Q: How does an antibody grip a patch that mixes greasy side chains, exposed backbone and charges of both signs? That is the problem posed by this site on an ASCH domain-containing protein from a Candidatus Pacearchaeota archaeon.

The target: MSESILRFAKGYKESIERGEKKITIRKGIVKDIFPYSLQRTNLGFLLKIKSVLYTTFGRVPISDYKDDGFKTHIELMQKMGEFYTDVVLEDMCTVIRFEKGG

The starting Fv: VH: QVQLVQSGSELKKPGASVKVSCKASGYTRTGYKINWVRQAPGQGLEWMGWIWPSIAVATYAQGFTGRFVFSLDTSVSTAYLQISSLKAEDTAVYYCARIHITIDDEGDPVRRLDVWGQGTTVTVSS VL: DIQMTQSPSTLSASVGDRVTITCRASQSIDIFLAWYQQKPGKAPKLLIYKASTLQSGVPSRFSGSGSGTEFTLTISSLQPDDFATYYCQQTDNEKGTFGQGTKLEIK

The two are predicted to dock like this:
Amino acid sequence: MSESILRFAKGYKESIERGEKKITIRKGIVKDIFPYSLQRTNLGFLLKIKSVLYTTFGRVPISDYKDDGFKTHIELMQKMGEFYTDVVLEDMCTVIRFEKGG
Amino acid sequence: QVQLVQSGSELKKPGASVKVSCKASGYTRTGYKINWVRQAPGQGLEWMGWIWPSIAVATYAQGFTGRFVFSLDTSVSTAYLQISSLKAEDTAVYYCARIHITIDDEGDPVRRLDVWGQGTTVTVSS
Amino acid sequence: DIQMTQSPSTLSASVGDRVTITCRASQSIDIFLAWYQQKPGKAPKLLIYKASTLQSGVPSRFSGSGSGTEFTLTISSLQPDDFATYYCQQTDNEKGTFGQGTKLEIK
Repeated sequence: MSESILRFAKGYKESIERGEKKITIRKGIVKDIFPYSLQRTNLGFLLKIKSVLYTTFGRVPISDYKDDGFKTHIELMQKMGEFYTDVVLEDMCTVIRFEKGG
Repeated sequence: QVQLVQSGSELKKPGASVKVSCKASGYTRTGYKINWVRQAPGQGLEWMGWIWPSIAVATYAQGFTGRFVFSLDTSVSTAYLQISSLKAEDTAVYYCARIHITIDDEGDPVRRLDVWGQGTTVTVSS
Repeated sequence: DIQMTQSPSTLSASVGDRVTITCRASQSIDIFLAWYQQKPGKAPKLLIYKASTLQSGVPSRFSGSGSGTEFTLTISSLQPDDFATYYCQQTDNEKGTFGQGTKLEIK
């Protein structure tokens, strides 16, 4: 079990609870989050981690970014630009699939 | 240290065009957004929009969707503001600025313009 | 777009005075507000972000407070270097609109 906290903006709490948001894409290599584990959050509940994929933003699979609500890699990047000062398509990222765990 | 260095002052006649440059220097990646801010003589700061070199996308404030065009050099270290069909009311100092974003303990993005160019004065007179 | 309104437009004060400048947003912006100082002929300088966090290198006589729609910038004891124009900016989204500015003049 990781000691780190996976942080979400407050607006995501309800969509995660309803199972509507089930992916998060993070800049960099998140090494302390593992498939089939429980992950602490700032939202008052745990997540059950389903899968972890390391790739670049430009290579995020179509099904992954569409499942996260983006129609294109450009839309994905626009959202990432809201959270990161400096991000390019060639940056490594971590695609984390999850569900609410309790 | 990131620095934004802008091109020199311009004196133009109505109807002409001007292209202001904003070059990032120092320890700089090109994945950050460059904001443009206008300040007419004796007036306040007016946000014009931004351009993002990472994916070459621009966003314009309401009122700046016509004669104002943000662009990039292919080297991605320089952003440009082009103003066409110049009018006397375009007389202003034009700044570029970098938006800085950190994520707070609540998971929310915290935004601010932490690095500013020195400004470029554009004067339009007949 | 979110409109920002500052008051007063001009404030006269003496060295050593405590001054307060206010900023009002047209809708709640939570705590996502920045303050800038600008001297004639110079680019703006970031003073405060997230309503109350001082930027590195900014003197502790500057402070900010507020949330929702009302925010204040306070200078506890004016120094000669503080006579300038001050701007707030909403930072709740990437369309960061500014207030009209408050010019702080020597009395």

A: It has to cover the nonpolar surface while offering partners to the polar groups it takes out of water. All structures and changes in binding discussed here come from computer prediction, with no laboratory measurement. Numbering is sequential along each chain, and each candidate is compared with the incumbent, the best design so far.

Q: What happens with VH Y32→F in CDR-H1 and VH D105→S in CDR-H3?

A: The pair is predicted to be tolerated, and the starting design stays. F32 rests against target T85 as tyrosine did, and S105 keeps the backbone hydrogen bond to target R7. Neither contact seems to need the polar group removed, although VH G31 and R111 each lose a hydrogen bond.

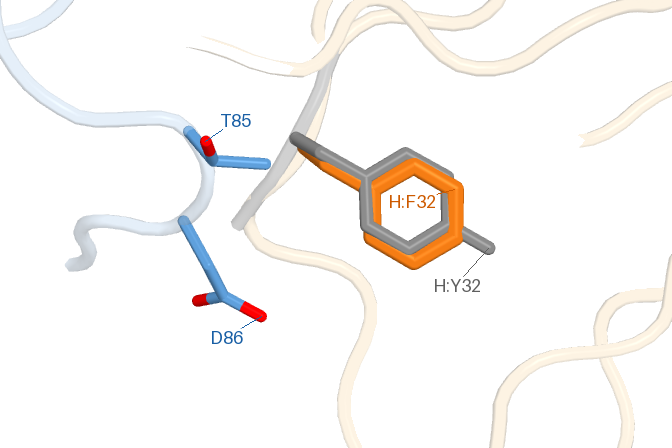
VH Y32→F beside target T85 and D86, with the old side chain gray, the new one orange and target residues blue. These views use one predicted model apiece and draw its polar contacts as dashes; only those that persist from model to model count as bonds in the text.

Q: And VH P109→D, in CDR-H3?

A: This is predicted to be severely damaging. Proline lies against target F83, whereas the aspartate candidate cannot be placed with confidence. Any explanation is tentative, but a carboxylate suits an aromatic face poorly, and the loop may need proline's rigidity.

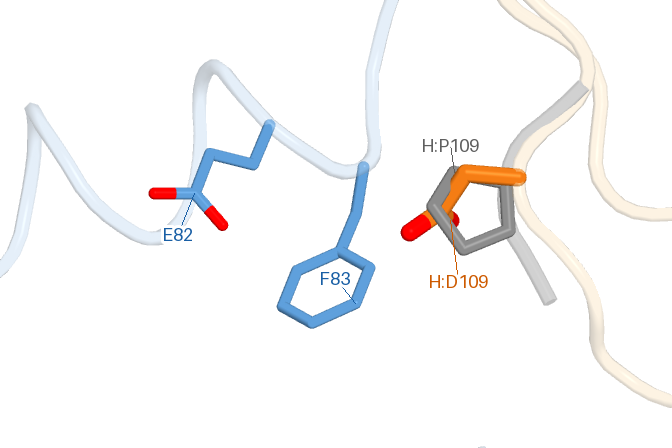
VH P109→D with target E82 and F83.

Q: What about VH E106→I with G107→T, in the same loop?

A: Together they are predicted to be damaging. Position 106 loses its backbone hydrogen bond to target N42. Threonine trades glycine's backbone pairing with target A9 for contact with R7 and F8, including a hydrogen bond to the F8 backbone. Two β-branched residues may distort the loop, though either could be responsible.

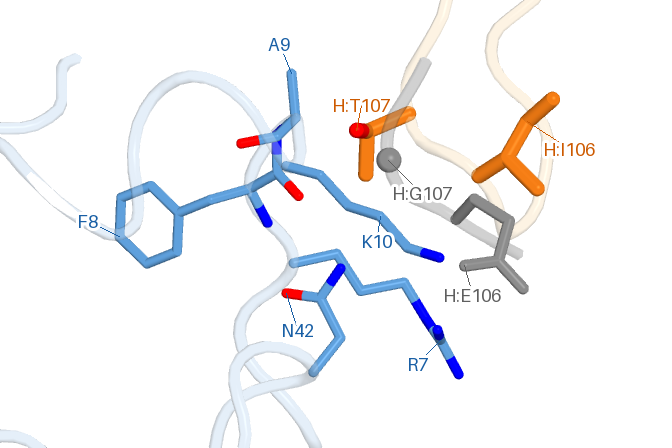
VH E106→I and G107→T with target R7, F8, A9, K10 and N42.

Q: How do VH H100→N and D108→N fare, both in CDR-H3?

A: They are predicted to be advantageous, and this candidate becomes the incumbent. N100 preserves histidine's hydrogen bond to target T85. Where D108 only grazed target A9 and K10, N108 sits against A9 and bonds to the K10 backbone, while VL D92 gains a salt bridge to K10. An amide can donate a hydrogen bond where a carboxylate cannot, which may help, but neither mutation is tested alone.

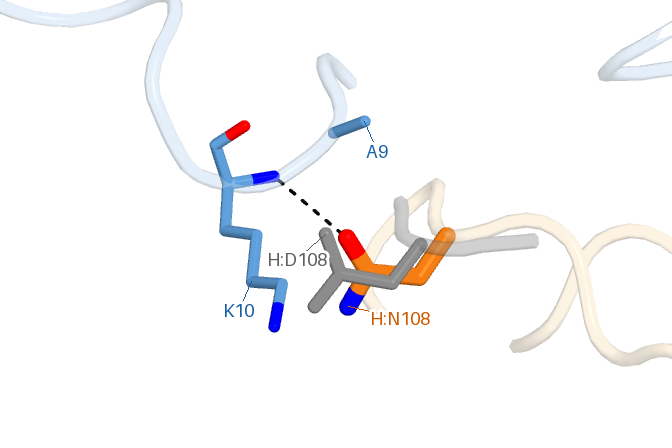
VH D108→N with target A9 and K10.

Q: Suppose VH G31→A, in CDR-H1, is combined with VH N108→I?

A: The prediction is that this is damaging. Alanine touches target D86 but loses glycine's backbone pairing with V87. Isoleucine still meets target A9, yet its side chain cannot bond to the K10 backbone, and the salt bridges from VL D30 and D92 to K10 vanish. Polar losses in both places probably outweigh the added nonpolar surface.

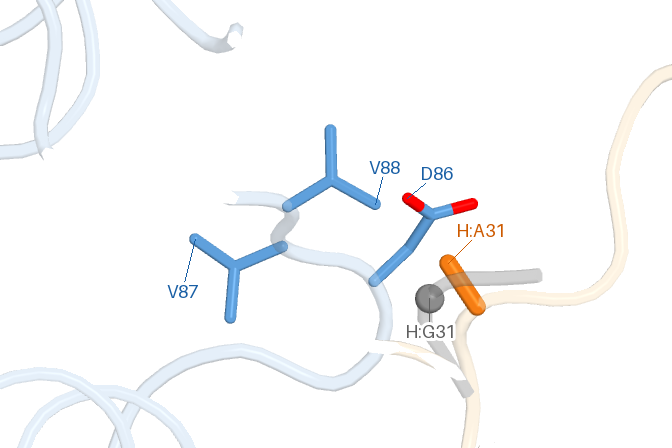
VH G31→A with target D86, V87 and V88.

Q: What of VH Y32→R with VL D92→G, in CDR-L3?

A: This candidate's mutations are predicted to be damaging. Arginine extends the contact with target T85 to D86 but forms no salt bridge. Glycine removes the salt bridge to target K10, which also loses its bonds to VH N108 and VL D30. Dismantling that cluster is a plausible cause, though the arginine may contribute.

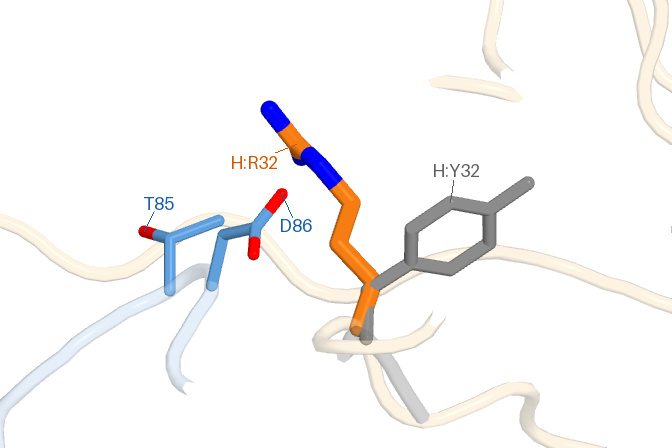
VH Y32→R with target T85 and D86.

Q: What does VH R29→T do in CDR-H1?

A: On its own, it is predicted to be damaging. Arginine forms salt bridges with target D86 and D91, despite lying near the positive K27. Threonine makes no lasting contact, and VH I55, N100 and I101 each lose one. A long cation seems to anchor this acidic edge.

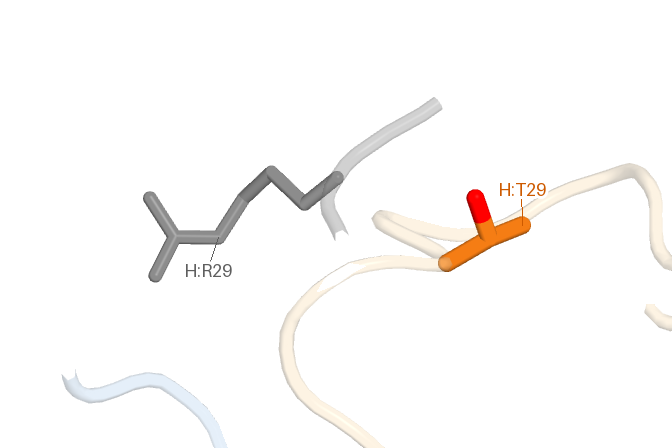
VH R29→T, with the old binder laid onto the new pose and no target residue close enough to draw.

Q: And VH W52→M, in CDR-H2?

A: Methionine is predicted to be advantageous and joins the incumbent. Tryptophan touches target M77, G81 and V87, while methionine here keeps only G81, so the contacts do not explain the gain. Perhaps a slimmer, flexible side chain fits the target helix more easily.

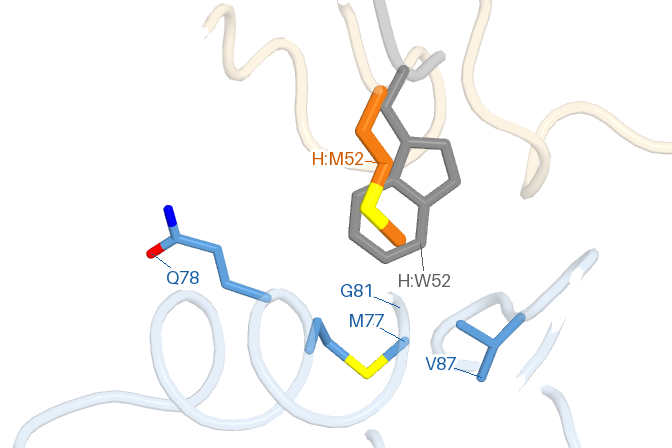
VH W52→M with target M77, Q78, G81 and V87.

Q: How about VH S54→A, in that loop too?

A: It is predicted to be tolerated, leaving the incumbent in place. Alanine gives up serine's hydrogen bond to the target V87 backbone but still leans on V88. The hydroxyl appears dispensable.

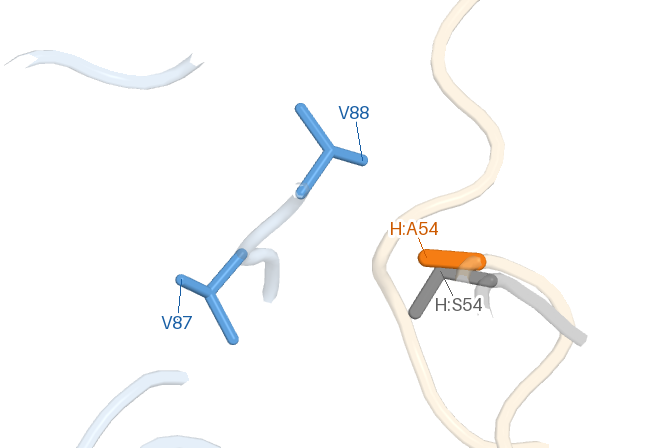
VH S54→A with target V87 and V88.

Q: And nearby VH A58→T?

A: This too is predicted to be tolerated, and it is not carried forward. Neither residue holds a contact with the target, consistent with a position outside the interface.

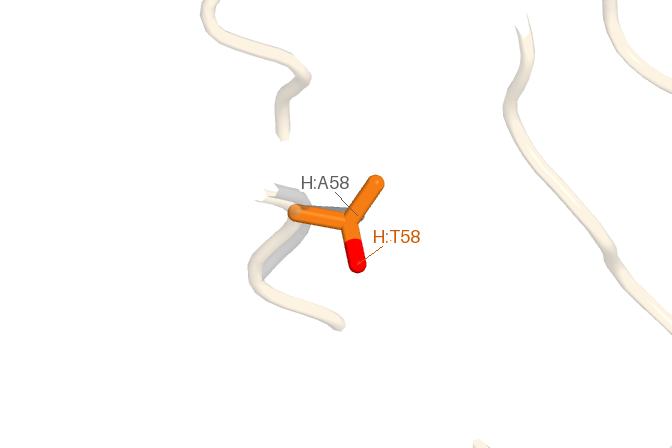
VH A58→T, with no target residue close enough to draw.

Q: What comes of VH P53→V in CDR-H2 with VL I31→S in CDR-L1?

A: The combination is predicted to be advantageous, and both mutations enter the incumbent. Neither position contacts the target consistently, before or after. However, VH K33 now lies against target G81 and adds hydrogen bonds to the Y84 and T85 backbone. Replacing proline might let the neighboring loops settle, but the effect seems indirect and cannot be assigned to either mutation.

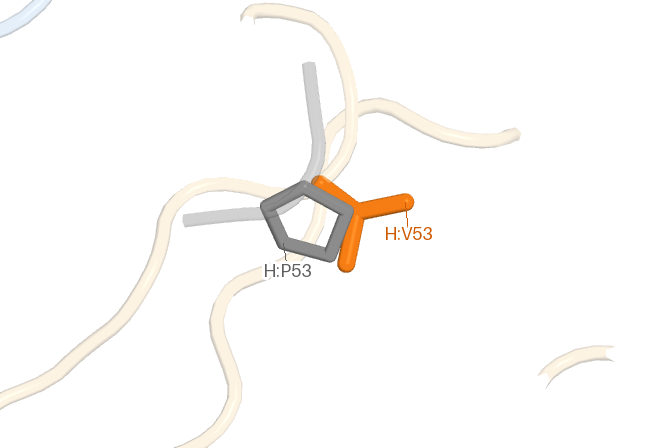
VH P53→V, with no target residue close enough to draw.

Q: What if VH G31→N accompanies VH S54→T?

A: That is predicted to be severely damaging. Threonine keeps serine's contacts with target V87 and V88. Asparagine touches target D86 and V88 but loses glycine's backbone bonds to D86 and V87, and VH K33 lets go of target Y84 and T85. A side chain at 31 may hold the two backbones apart, although threonine's extra bulk could also matter.

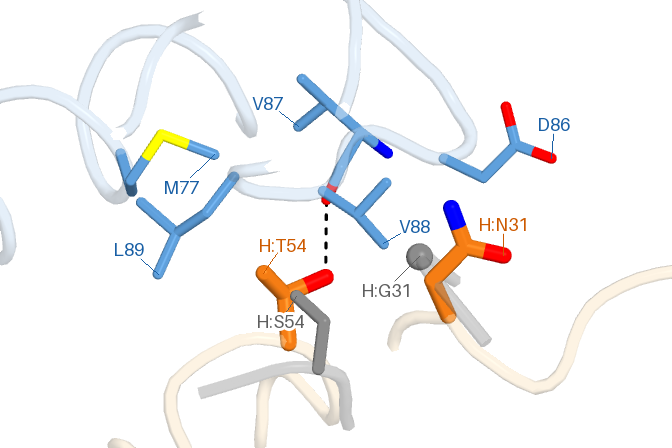
VH G31→N and S54→T with target M77, D86, V87, V88 and L89.

Q: How does VH I55→H fare in CDR-H2?

A: Histidine is predicted to be damaging. Isoleucine nestles among target I74, M77 and L89, whereas histidine misses I74. VH W50 also loses contact with target G81 and E82, and VH S54 loses its hydrogen bond. A flat, polar ring probably fits this greasy patch less well.

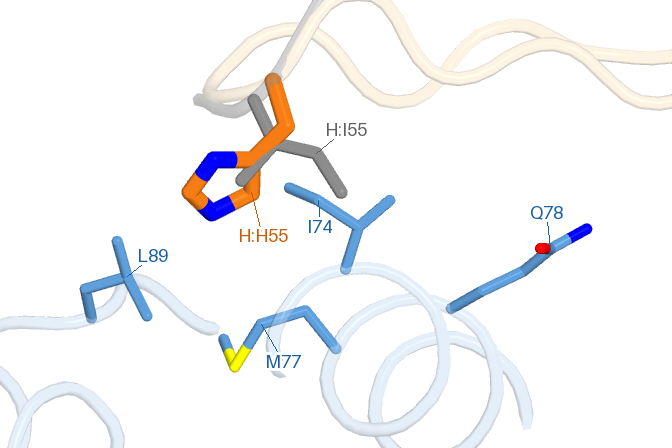
VH I55→H with target I74, M77, Q78 and L89.

Q: What about VH K33→I in CDR-H1 with VH P109→W?

A: Severely damaging is the prediction. Isoleucine still touches target G81 but cannot replace lysine's hydrogen bonds to the G81, Y84 and T85 backbone. Tryptophan keeps target F83 and reaches R7 and F8, yet VH I103, D105 and E106 lose their contacts. Stranded carbonyls and a crowded CDR-H3 could each contribute.

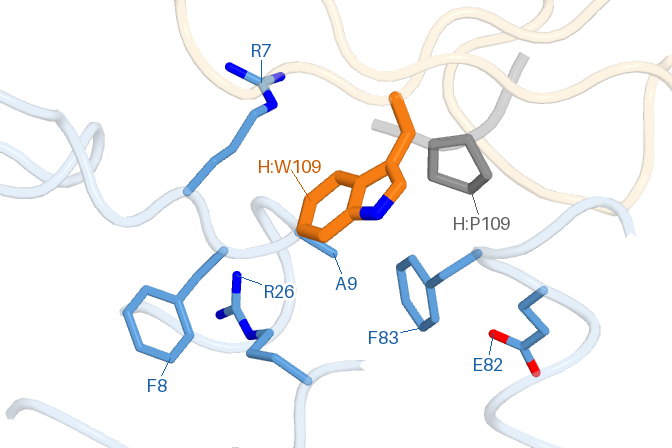
VH P109→W with target R7, F8, A9, R26, E82 and F83.

Q: And VH M52→Y with I55→N?

A: These are predicted to be damaging. Methionine touches target M77 and G81 in the incumbent; tyrosine keeps M77 and bonds to the V87 backbone, while VH S54 loses its contacts. Asparagine abandons target I74, M77 and L89 for a hydrogen bond to Q78. The new bonds apparently do not repay the lost nonpolar contact.

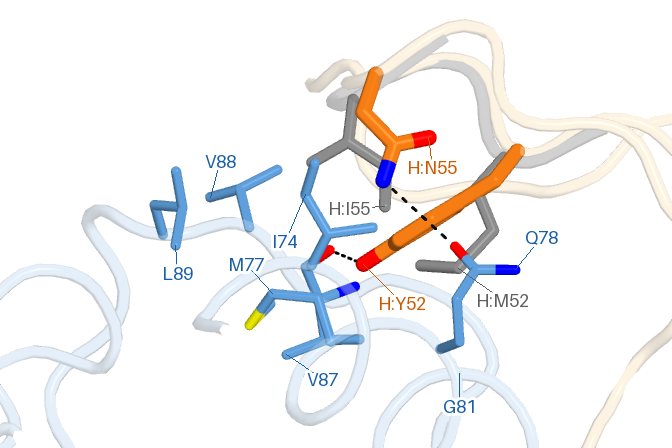
VH M52→Y and I55→N with target I74, M77, Q78, G81, V87, V88 and L89.

Q: What happens with VH G31→L and E106→V?

A: They are predicted to be severely damaging. The binder shifts, and neither new residue holds on to the target. The backbone bonds from position 31 to target D86 and V87 disappear, as does that from 106 to N42. Leucine may crowd the target loop, but the two effects cannot be separated.

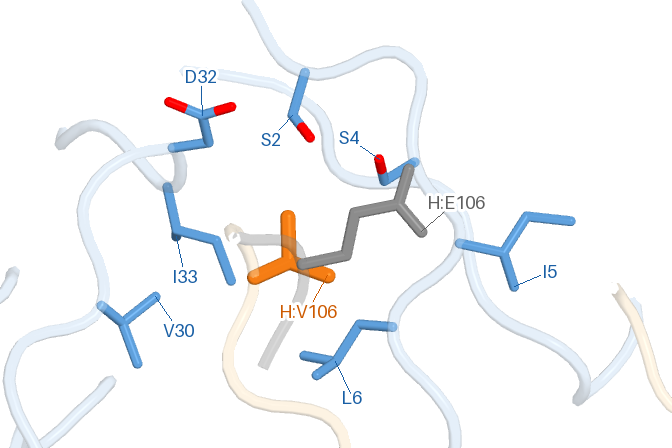
VH E106→V, with the old binder laid onto the new pose, beside target S2, S4, I5, L6, V30, D32 and I33.

Q: And VH E106→Y alone?

A: It is predicted to be damaging. The backbone hydrogen bond to target N42 survives, so the contacts leave this unexplained. Glutamate's charge may suit the neighborhood of target R7, though no salt bridge is modelled.

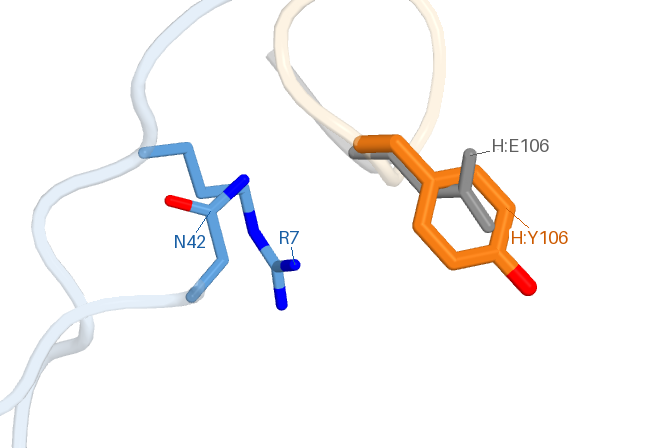
VH E106→Y with target R7 and N42.

Q: What about VH N100→E?

A: Glutamate is predicted to be tolerated, and the incumbent keeps asparagine. The hydrogen bond to target T85 fades to a glancing contact, suggesting that it contributes little.

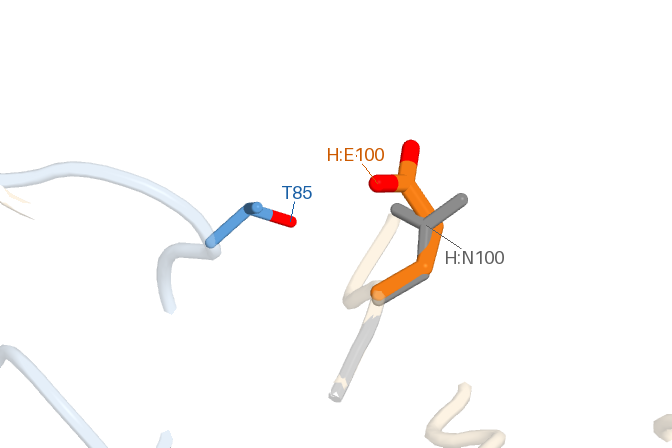
VH N100→E with target T85.

Q: Which design is best overall?

A: The one carrying VH W52→M, P53→V, H100→N and D108→N with VL I31→S. It is predicted to be far better than the start, with a confidently modelled interface.

Its sequence: VH: QVQLVQSGSELKKPGASVKVSCKASGYTRTGYKINWVRQAPGQGLEWMGWIMVSIAVATYAQGFTGRFVFSLDTSVSTAYLQISSLKAEDTAVYYCARINITIDDEGNPVRRLDVWGQGTTVTVSS VL: DIQMTQSPSTLSASVGDRVTITCRASQSIDSFLAWYQQKPGKAPKLLIYKASTLQSGVPSRFSGSGSGTEFTLTISSLQPDDFATYYCQQTDNEKGTFGQGTKLEIK

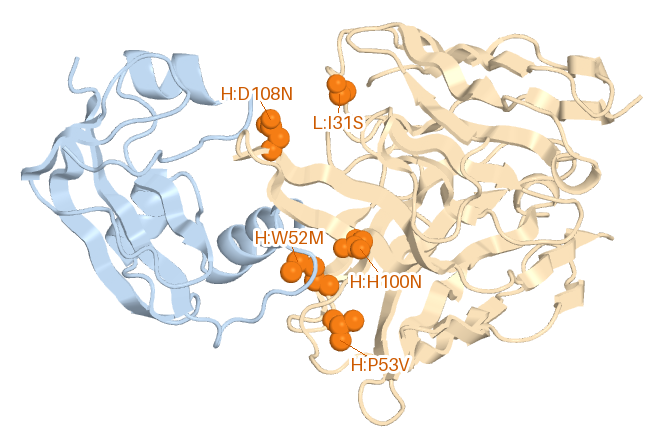
The whole final complex, with the target pale blue, the binder pale orange and side chains that differ from the start as orange spheres.

Q: What does this target want from a binder?

A: The predictions favor a close approach to the backbone from target G81 to V87, with glycine at VH 31 and lysine donating hydrogen bonds from VH 33. They favor a long cation at VH 29 for target D86 and D91, and acidic VL D30 and D92 around target K10, supported by the amide of VH N108. Nonpolar contact comes from flexible VH M52 and aliphatic I55 against the target helix, and from VH I101, I103 and P109 around target F83.

The predictions argue against shortening VH R29, putting polar residues at VH 55, or replacing VH P109 or E106. Every candidate with a side chain at VH 31 also fares worse, though always alongside another mutation. VH 58 and the side-chain hydrogen bonds at VH 54 and 100 leave more freedom.